The binder covers a surface of Cbb3-type cytochrome c oxidase subunit III, from Hymenobacteraceae, made of a short stretch of helix and several loops. This surface mixes hydrophobic side chains with exposed backbone and a few charges. All structures and changes in binding described here are computational predictions, not experimental observations.

Target sequence: MLIKTKFLLYSAGAAALLTLTQCFYTDKQNEGEQLYTQYCANCHMDDGSGLRNLIPPLAGADYLENHRDDLACIIRHGQTGNIVVNGKNYNQGMPGFEHLNAGQITNILNYVQTNFGNNNPRFSIQEVEKQLFKCRHLLEQ

Starting binder, a 77-residue minibinder: MKEEEEEMEKKLLKAGKKYGISENDVYELMKYEKDNPELKYATKIFLKAVELGDEEAIKEQKKQLLKQLKRYKKKEQ

Co-folded model of the target and the binder:
């Protein structure tokens, strides 16, 4: 009787700890999803599929690996000109989001790099800050 | 600027009538895109799909626009 009661208390306590840490952890990862939904999904879709020949996919996109060093600057300043994604040309461009800070950009990038079937290396905020510093100087000069 | 906004409104109303976006939804899209450039760009993409006659792109972007419109309306409340 007493051993079973202790086991139930330990199991309930462990479950509560796991849900608390998961809720706190998922709130941080959900910020990336919330920012994606607000700023990116209007064009890239909820599933990252993009739109025909107008908007490139993010799901399974070779561009996310091949141009990793450009991604933070693309979010901040947008993109113009022709790009190739999975062998297809896209030239509609993308608007920039100059009001998003480095932490928000990091959260968006980590959502994109680890969702939609993607399994790409995550970004640190320091890596994002380094990218944003480089493109600020090059674009403004 | 005012002339460009009026032209976009005319195009969106015409496309909406053809593809099943109500006039009220068109006016609400135009209202919210003033402060939300991502939505403004998304309506431009919809109109581009209409210009190209890409029926699948029109269908998918219409669906997404109306879904996002509900999100902006909920957030305002």
């Amino acid at each position: 009787m007493l051993i079973k009661t202790k086991f139930l208390l330990y199991s309930a306590g462990a479950a509560a700890l796991l849900t608390l840490t998961q809720c706190f952890y998922t709130d941080k990862q959900n910020e990336g999803e919330q920012l994606y939904t607000q700023y990116c999904a209007n064009c890239h879709m909820d599933d990252g599929s993009g739109l025909r020949n107008l908007i490139p996919p993010l799901a399974g996109a070779d561009y996310l690996e091949n141009h990793r060093d450009d991604l933070a600057c693309i979010i901040r300043h947008g993109q113009t000109g022709n790009i190739v994604v999975n062998g297809k040309n896209y030239n509609q461009g993308m608007p920039g989001f100059e009001h998003l800070n480095a932490g928000q950009i990091t959260n968006i990038l980590n959502y994109v790099q680890t969702n939609f079937g993607n399994n790409n290396p995550r970004f640190s905020i320091q890596e994002v800050e380094k990218q944003l510093f480089k493109c600020r100087h090059l674009l403004e000069q | 600027m005012k002339e460009e906004e009026e032209e976009m409104e005319k195009k969106l109303l015409k496309a909406g009538k053809k593809y099943g976006i109500s006039e009220n939804d068109v006016y609400e899209l135009m209202k919210y895109e003033k402060d939300n450039p991502e939505l403004k760009y998304a309506t431009k993409i919809f109109l581009k799909a209409v210009e190209l006659g890409d029926e699948e792109a029109i269908k998918e972007q219409k669906k997404q626009l109306l879904k996002q419109l509900k999100r902006y309306k909920k957030k305002e409340q």

On the binder's third helix, Glu38 rests against target Tyr39 and Phe97, Tyr41 against target Cys43 and Pro95, and Ile45 against target Ile55 and Gln92. Binder Asp54 and Glu56 form salt bridges with target Arg52. Along the fourth helix, Gln61, Gln64 and Gln68 hydrogen bond to the target's backbone. Each trial mutates the best design so far, called the reference, and is compared with it.

Trial 1 makes Q64N in the starting design, and predicted affinity is essentially unchanged. Binder Gln64 hydrogen bonds to target Asp46 and the backbone of target Ala41. The shorter asparagine keeps the Ala41 bond and trades Asp46 for the backbone of target Asn42. Nearby, binder Arg71 leaves target Gln38 and pairs with Asp46, while binder Gln68 loses its backbone bond. Gains and losses appear to cancel, and the reference stays.

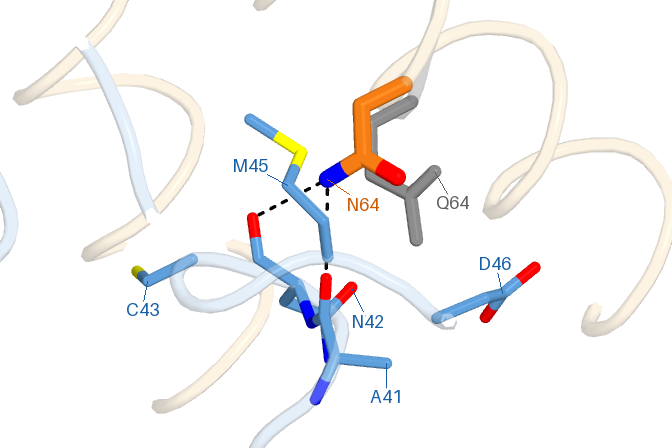
Q64N beside target Ala41, Asn42, Met45 and Asp46, with the old side chain gray, the new one orange and target residues blue. Each close-up shows one of several predicted models, with close polar atoms joined by dashes; the text goes by what most predictions agree on, which may be fewer bonds.

Trial 2 combines E38D/E60F/Q61F/R71K, and predicted affinity falls sharply. The mutations shorten the side chain lying against target Tyr39 and Phe97, remove the amide that bonds to the backbone of target Asn42, and introduce bulky rings near target Leu51. The variant cannot be placed reliably on the target, so its contacts are unknown and no single mutation can be blamed.

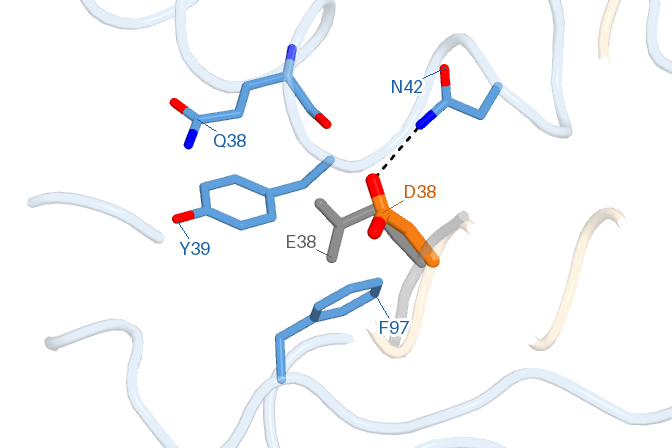
E38D with target Gln38, Tyr39, Asn42 and Phe97.

Trial 3, R71H, underperforms the reference in silico. Arg71, on the binder's fourth helix, lies against target Thr37 and Gln38, whereas histidine makes no lasting contact. The shorter side chain probably cannot span the gap to the target's helix.

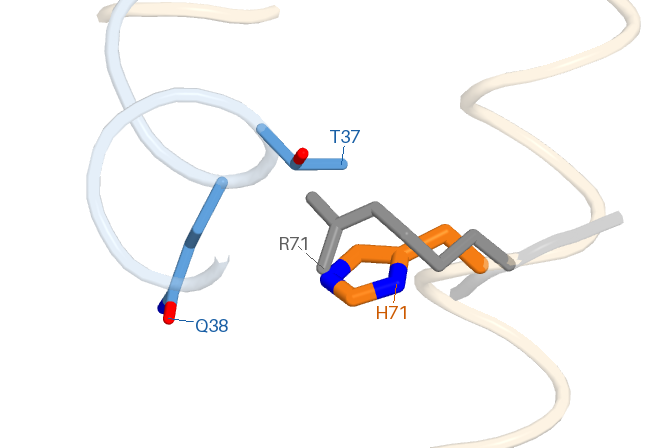
R71H with target Thr37 and Gln38.

With Q64R in trial 4, predicted affinity falls steeply. Arginine forms a salt bridge with target Asp46, but gives up glutamine's bond to the backbone of target Ala41 and its packing against target Met45. Binder Arg71 also loses its hold on the target's helix. A new charge pair seems a poor exchange for a compact amide that fits against the backbone.

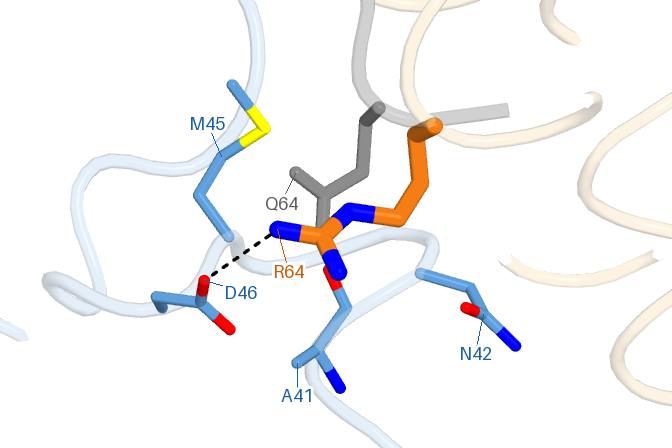
Q64R among target Ala41, Asn42, Met45 and Asp46.

Trial 5 introduces A49V/E60V/K67Q/K75P, and predicted affinity falls. Binder Val60 gains packing against target Met45 and Leu51, and new hydrogen bonds appear elsewhere. However, Gln67 cannot keep the lysine's salt bridge to target Asp46, and proline, which lacks a backbone NH, may fray the end of the binder's fourth helix. Either could outweigh the gains, but the trial does not separate them.

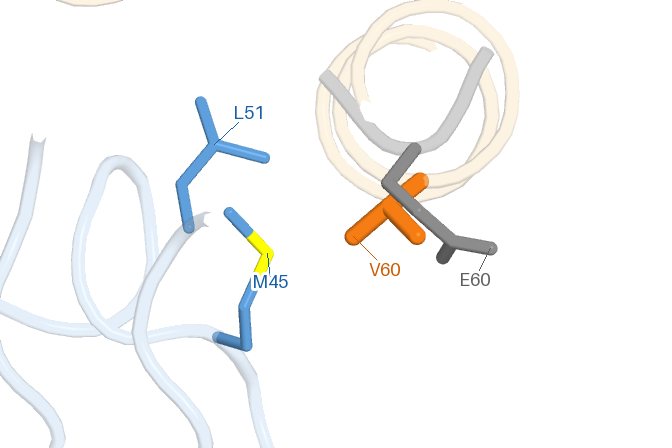
E60V next to target Met45 and Leu51.

Trial 6 tests Q64H, which underperforms in silico by a wide margin. Histidine bonds to the backbone of target Ala41 and Asn42 and loses the bond to target Asp46, much as asparagine does in trial 1. The contacts therefore do not explain the difference, although the larger, rigid ring may be harder to accommodate.

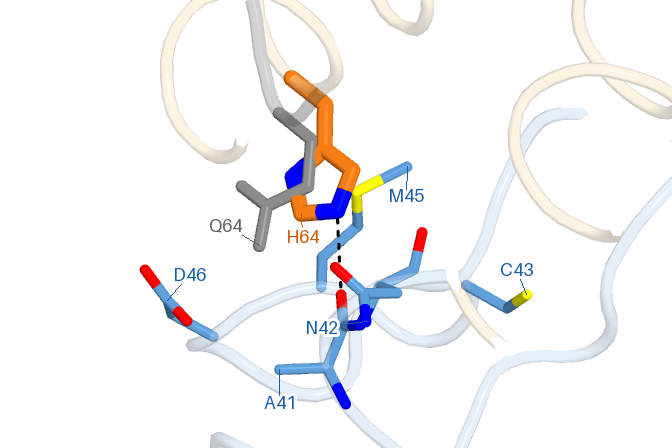
Q64H with target Ala41, Asn42, Cys43, Met45 and Asp46.

In trial 7, K14E/Y41R/A42G/K75Q brings a large fall in predicted affinity. Binder Arg41 still meets target Cys43 and Pro95 but lacks tyrosine's bonds to the backbone of target Gln92 and Gly93. Binder Gly42 only grazes target Asn42, where alanine sits snugly, and glycine also tends to destabilize helices. The other mutated positions have little or no target contact, so suspicion rests on the third helix, without proof.

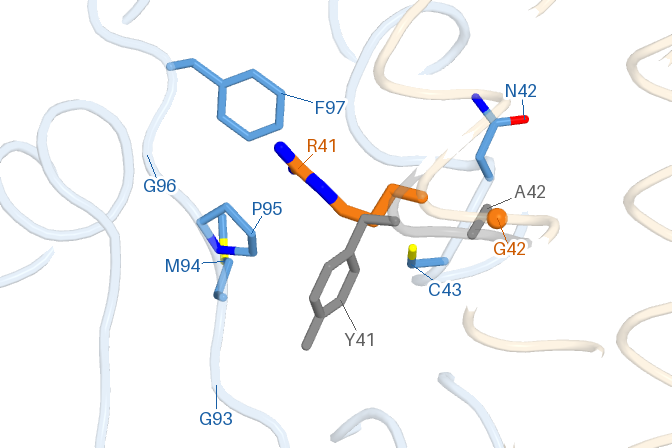
Y41R and A42G with target Asn42, Cys43, Gly93, Pro95 and Phe97.

Trial 8 makes P37I, and predicted affinity rises. Pro37, on the binder's third helix, has no stable contact, while isoleucine lies against target Pro95 and Phe97. Binder Tyr41 shifts onto target Met94, giving up target Cys43 and its backbone hydrogen bonds. Covering the hydrophobic patch with a branched, nonpolar side chain appears to be worth more than those losses. The P37I design becomes the reference.

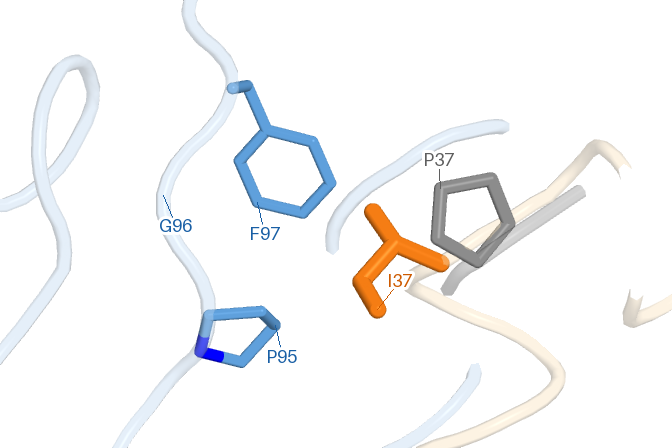
P37I beside target Pro95, Gly96 and Phe97.

Trial 9 applies A42N/D54W/Q64L/R71L and greatly underperforms in silico. No dependable arrangement of the complex emerges. On chemical grounds, tryptophan cannot keep the salt bridge to target Arg52, and a leucine side chain at binder position 64 cannot hydrogen bond to target Ala41 or Asp46. Removing polar anchors at separate sites may be too much to absorb.

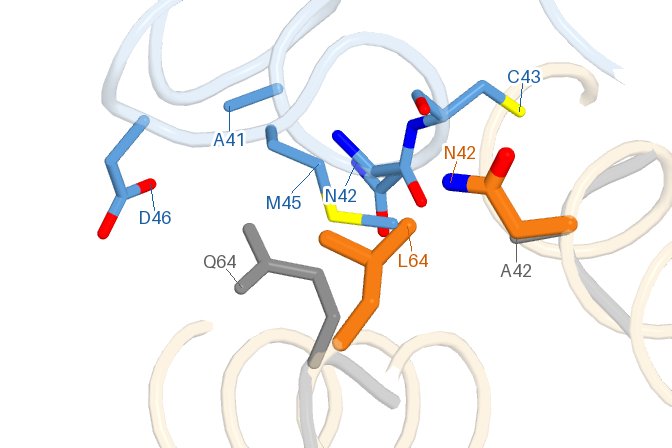
Q64L and A42N laid onto the earlier design's pose, near target Ala41, Asn42, Met45 and Asp46.

Trial 10 takes Y41R alone, and predicted affinity falls. In the reference, binder Tyr41 lies against target Met94 and Pro95. Arginine keeps Pro95, loses Met94, adds target Cys43 and Gln92, and bonds to the backbone of target Gln92 and Gly93. The added contacts do not account for the result. Plausibly, partly burying a flexible, charged group costs more than burying an aromatic ring.

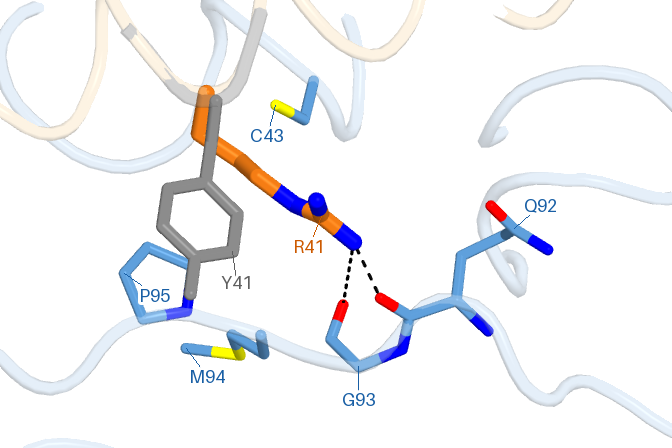
Y41R with target Cys43 and the loop from Gln92 to Pro95.

For A57V/E60R/Q64D/R71K in trial 11, predicted affinity falls a long way. The variant's position on the target is uncertain, so only the old contacts offer clues. Aspartate at binder position 64 would bring a negative charge near target Asp46, and valine could crowd the spot where binder Ala57 meets target Leu51 and Arg52.

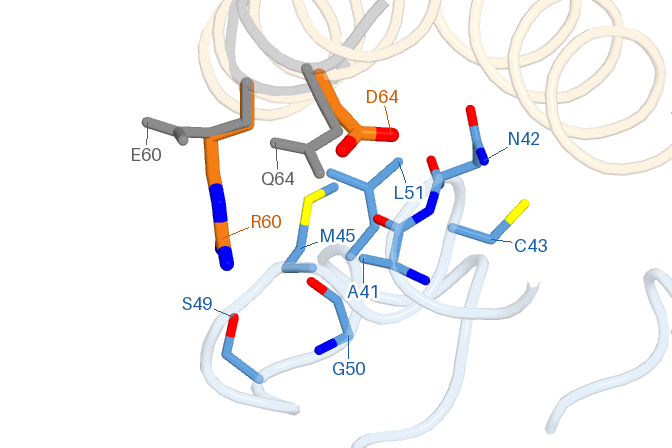
Q64D and E60R laid onto the earlier design's pose, with target Ala41, Asn42, Met45 and Leu51.

Trial 12, E56K, leaves predicted affinity about level. Lysine leans against target Arg52 just as glutamate does, even though it brings like charges together. This suggests that the charge at binder position 56 matters little, perhaps because binder Asp54 already pairs with that arginine. The mutation is not carried forward.

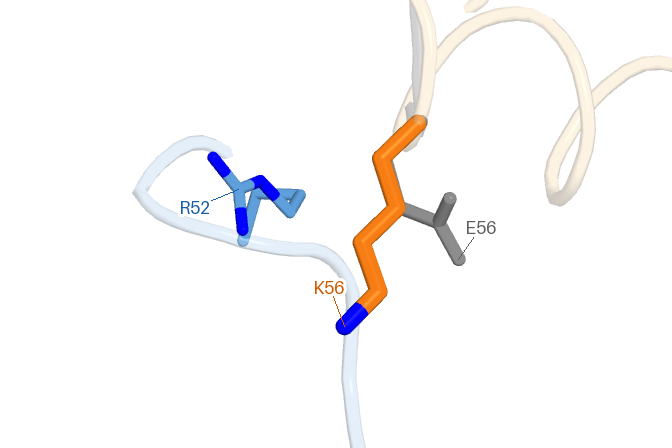
E56K next to target Arg52.

Trial 13 brings together Y41F/D54L/E56S/R71G, and the variant falls far below the reference in predicted affinity. Binder Phe41 still touches target Pro95, and binder Ser56 hydrogen bonds to target Arg52. The new leucine, however, meets the target's Leu54 in place of the salt bridge to Arg52, and binder Gly71 has no side chain to reach the target. These losses are likely contributors, though their shares are unknown.

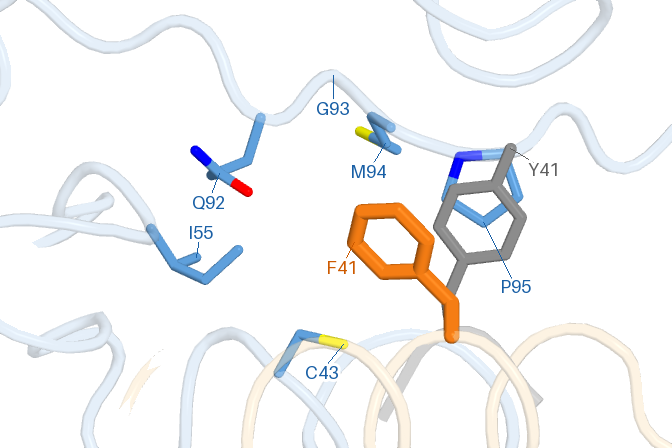
Y41F among target Cys43, Gly93, Met94 and Pro95.

Trial 14, Y41W/D54W/E56W/A57F, underperforms heavily in silico. Large aromatics replace the acidic residues and the small alanine that surround target Arg52, and a bigger ring faces target Met94 and Pro95. No trustworthy binding mode is found, so crowding and the loss of charge pairing remain conjectures.

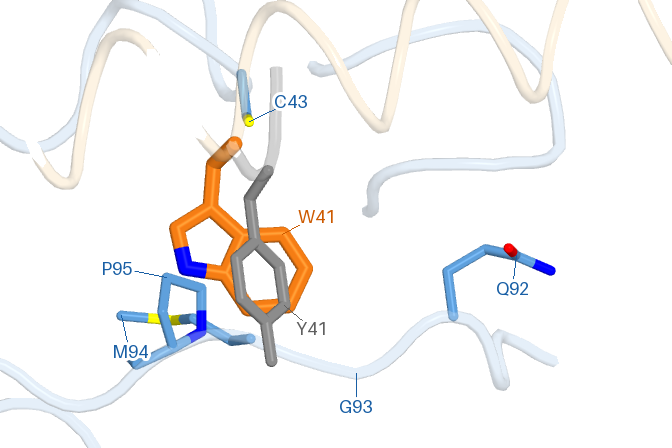
Y41W laid onto the earlier design's pose, with target Cys43, Gln92, Met94 and Pro95.

Trial 15 combines M8I/E38Q/Q61M/Q64N and outperforms the reference in silico. Binder Gln38 stays against target Tyr39 and Phe97, adds target Asn42, and bonds to the backbone of the target's own Gln38; unlike glutamate, its amide can donate a hydrogen bond. Binder Met61 gives up a backbone bond but extends its packing from target Leu51 to Met45, a good chemical match for a nonpolar side chain. Binder Asn64 bonds to the backbone of target Ala41 and Asn42, while binder Ile8 makes no steady contact.

Elsewhere, binder Arg71 exchanges target Gln38 for a salt bridge with target Asp46, and binder Tyr72 bonds to target Asn42. Q64N alone is neutral in the starting design, which hints at a role for E38Q or Q61M, but neither is isolated. All four mutations pass into the new reference.

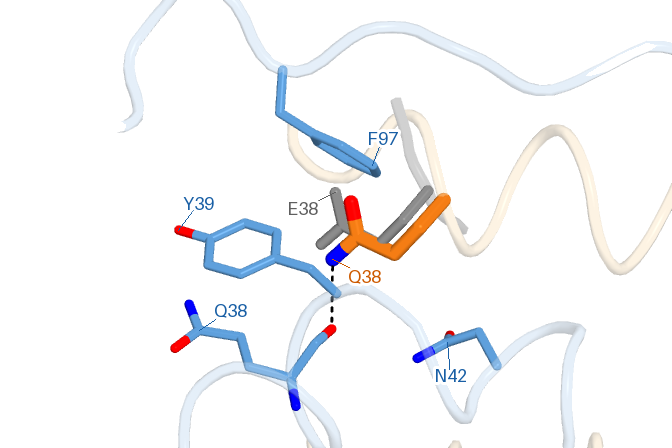
E38Q with target Gln38, Tyr39, Asn42 and Phe97.

With I45V in trial 16, predicted affinity holds roughly steady. Valine, on the binder's third helix, touches target Leu54, Ile55 and Gln92 just as isoleucine does, so the extra carbon seems to contribute little. The reference keeps Ile45.

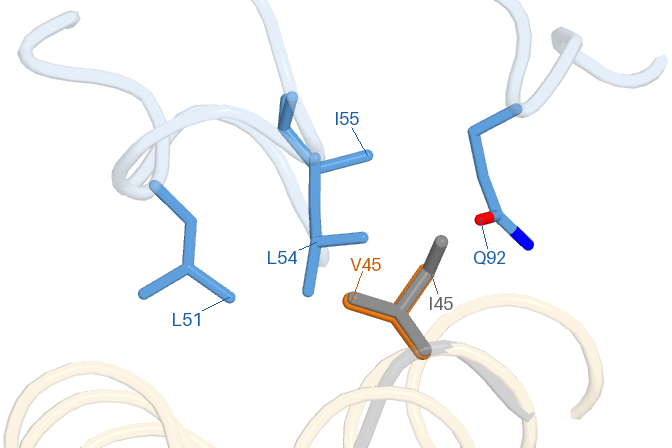
I45V near target Leu51, Leu54, Ile55 and Gln92.

Trial 17 makes R71K, and predicted affinity falls. Both side chains lie against target Thr37 and form a salt bridge with target Asp46, so the contacts leave the loss unexplained. Arginine's longer reach and broad, flat charged group may give those interactions better geometry.

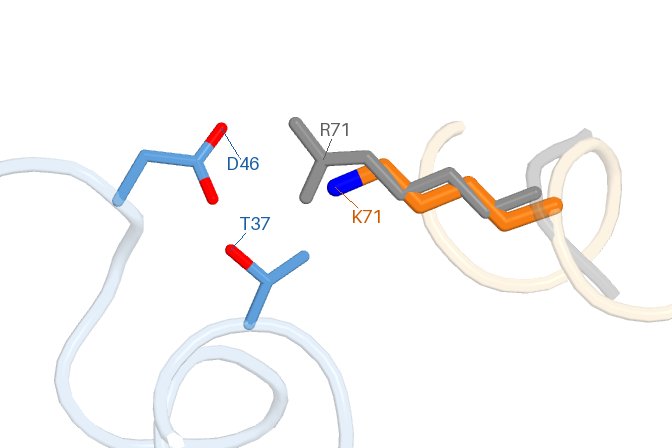
R71K with target Thr37 and Asp46.

Trial 18, I37Y, strongly underperforms in silico. Tyrosine retains isoleucine's contact with target Pro95 but loses target Phe97. Binder Asn36 and Leu39 pick up contacts, yet binder Gln38 loses its backbone bond and binder Tyr41 leaves target Met94. The long ring apparently fits this patch poorly and displaces its neighbors.

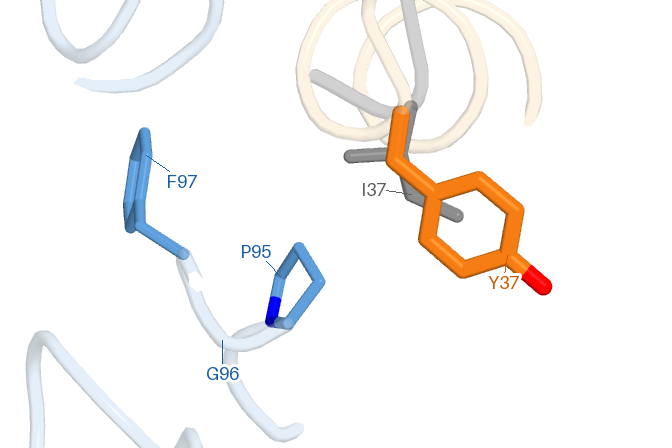
I37Y beside target Pro95, Gly96 and Phe97.

The best design overall is the one from trial 15. It carries M8I/P37I/E38Q/Q61M/Q64N, its predicted affinity is far above that of the starting design, and its interface is modelled with confidence.

Final sequence: MKEEEEEIEKKLLKAGKKYGISENDVYELMKYEKDNIQLKYATKIFLKAVELGDEEAIKEMKKNLLKQLKRYKKKEQ

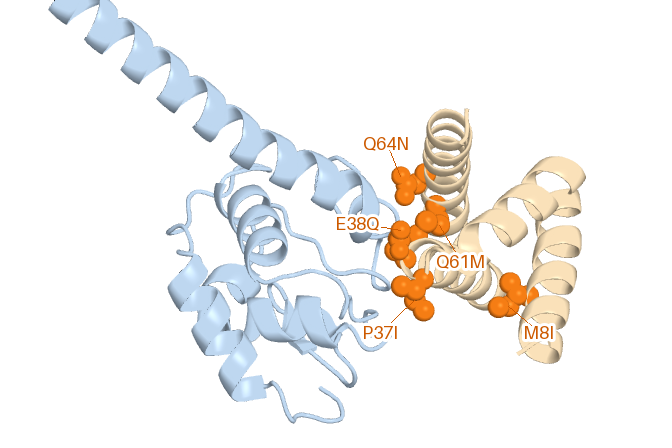
The whole final complex, with the target pale blue, the binder pale orange and the side chains that differ from the start as orange spheres.

The predictions favor a binder that covers this target's hydrophobic patches with well-fitting side chains and meets its exposed backbone with neutral amides. On the binder's third helix, that means isoleucine at 37 against target Pro95 and Phe97, the only gain traced to a single mutation, and tyrosine at 41 against target Met94 and Pro95. Either isoleucine or valine serves at binder position 45. Binder Gln38, by the target's helix, and Met61, against target Met45 and Leu51, are favored as part of a combination.

On the fourth helix, the predictions prefer asparagine or glutamine at 64, facing the backbone around target Ala41, and arginine at 71, within reach of target Thr37 and Asp46. The best design also keeps binder Asp54 paired with target Arg52 and binder Lys67 with target Asp46, although neither is tested alone, while binder position 56 tolerates a charge reversal.

The binder substitutions to avoid are tyrosine at 37, arginine at 41, arginine or histidine at 64, and histidine or lysine at 71. Combinations that replace several polar interface residues with large hydrophobic ones are also predicted to fare poorly.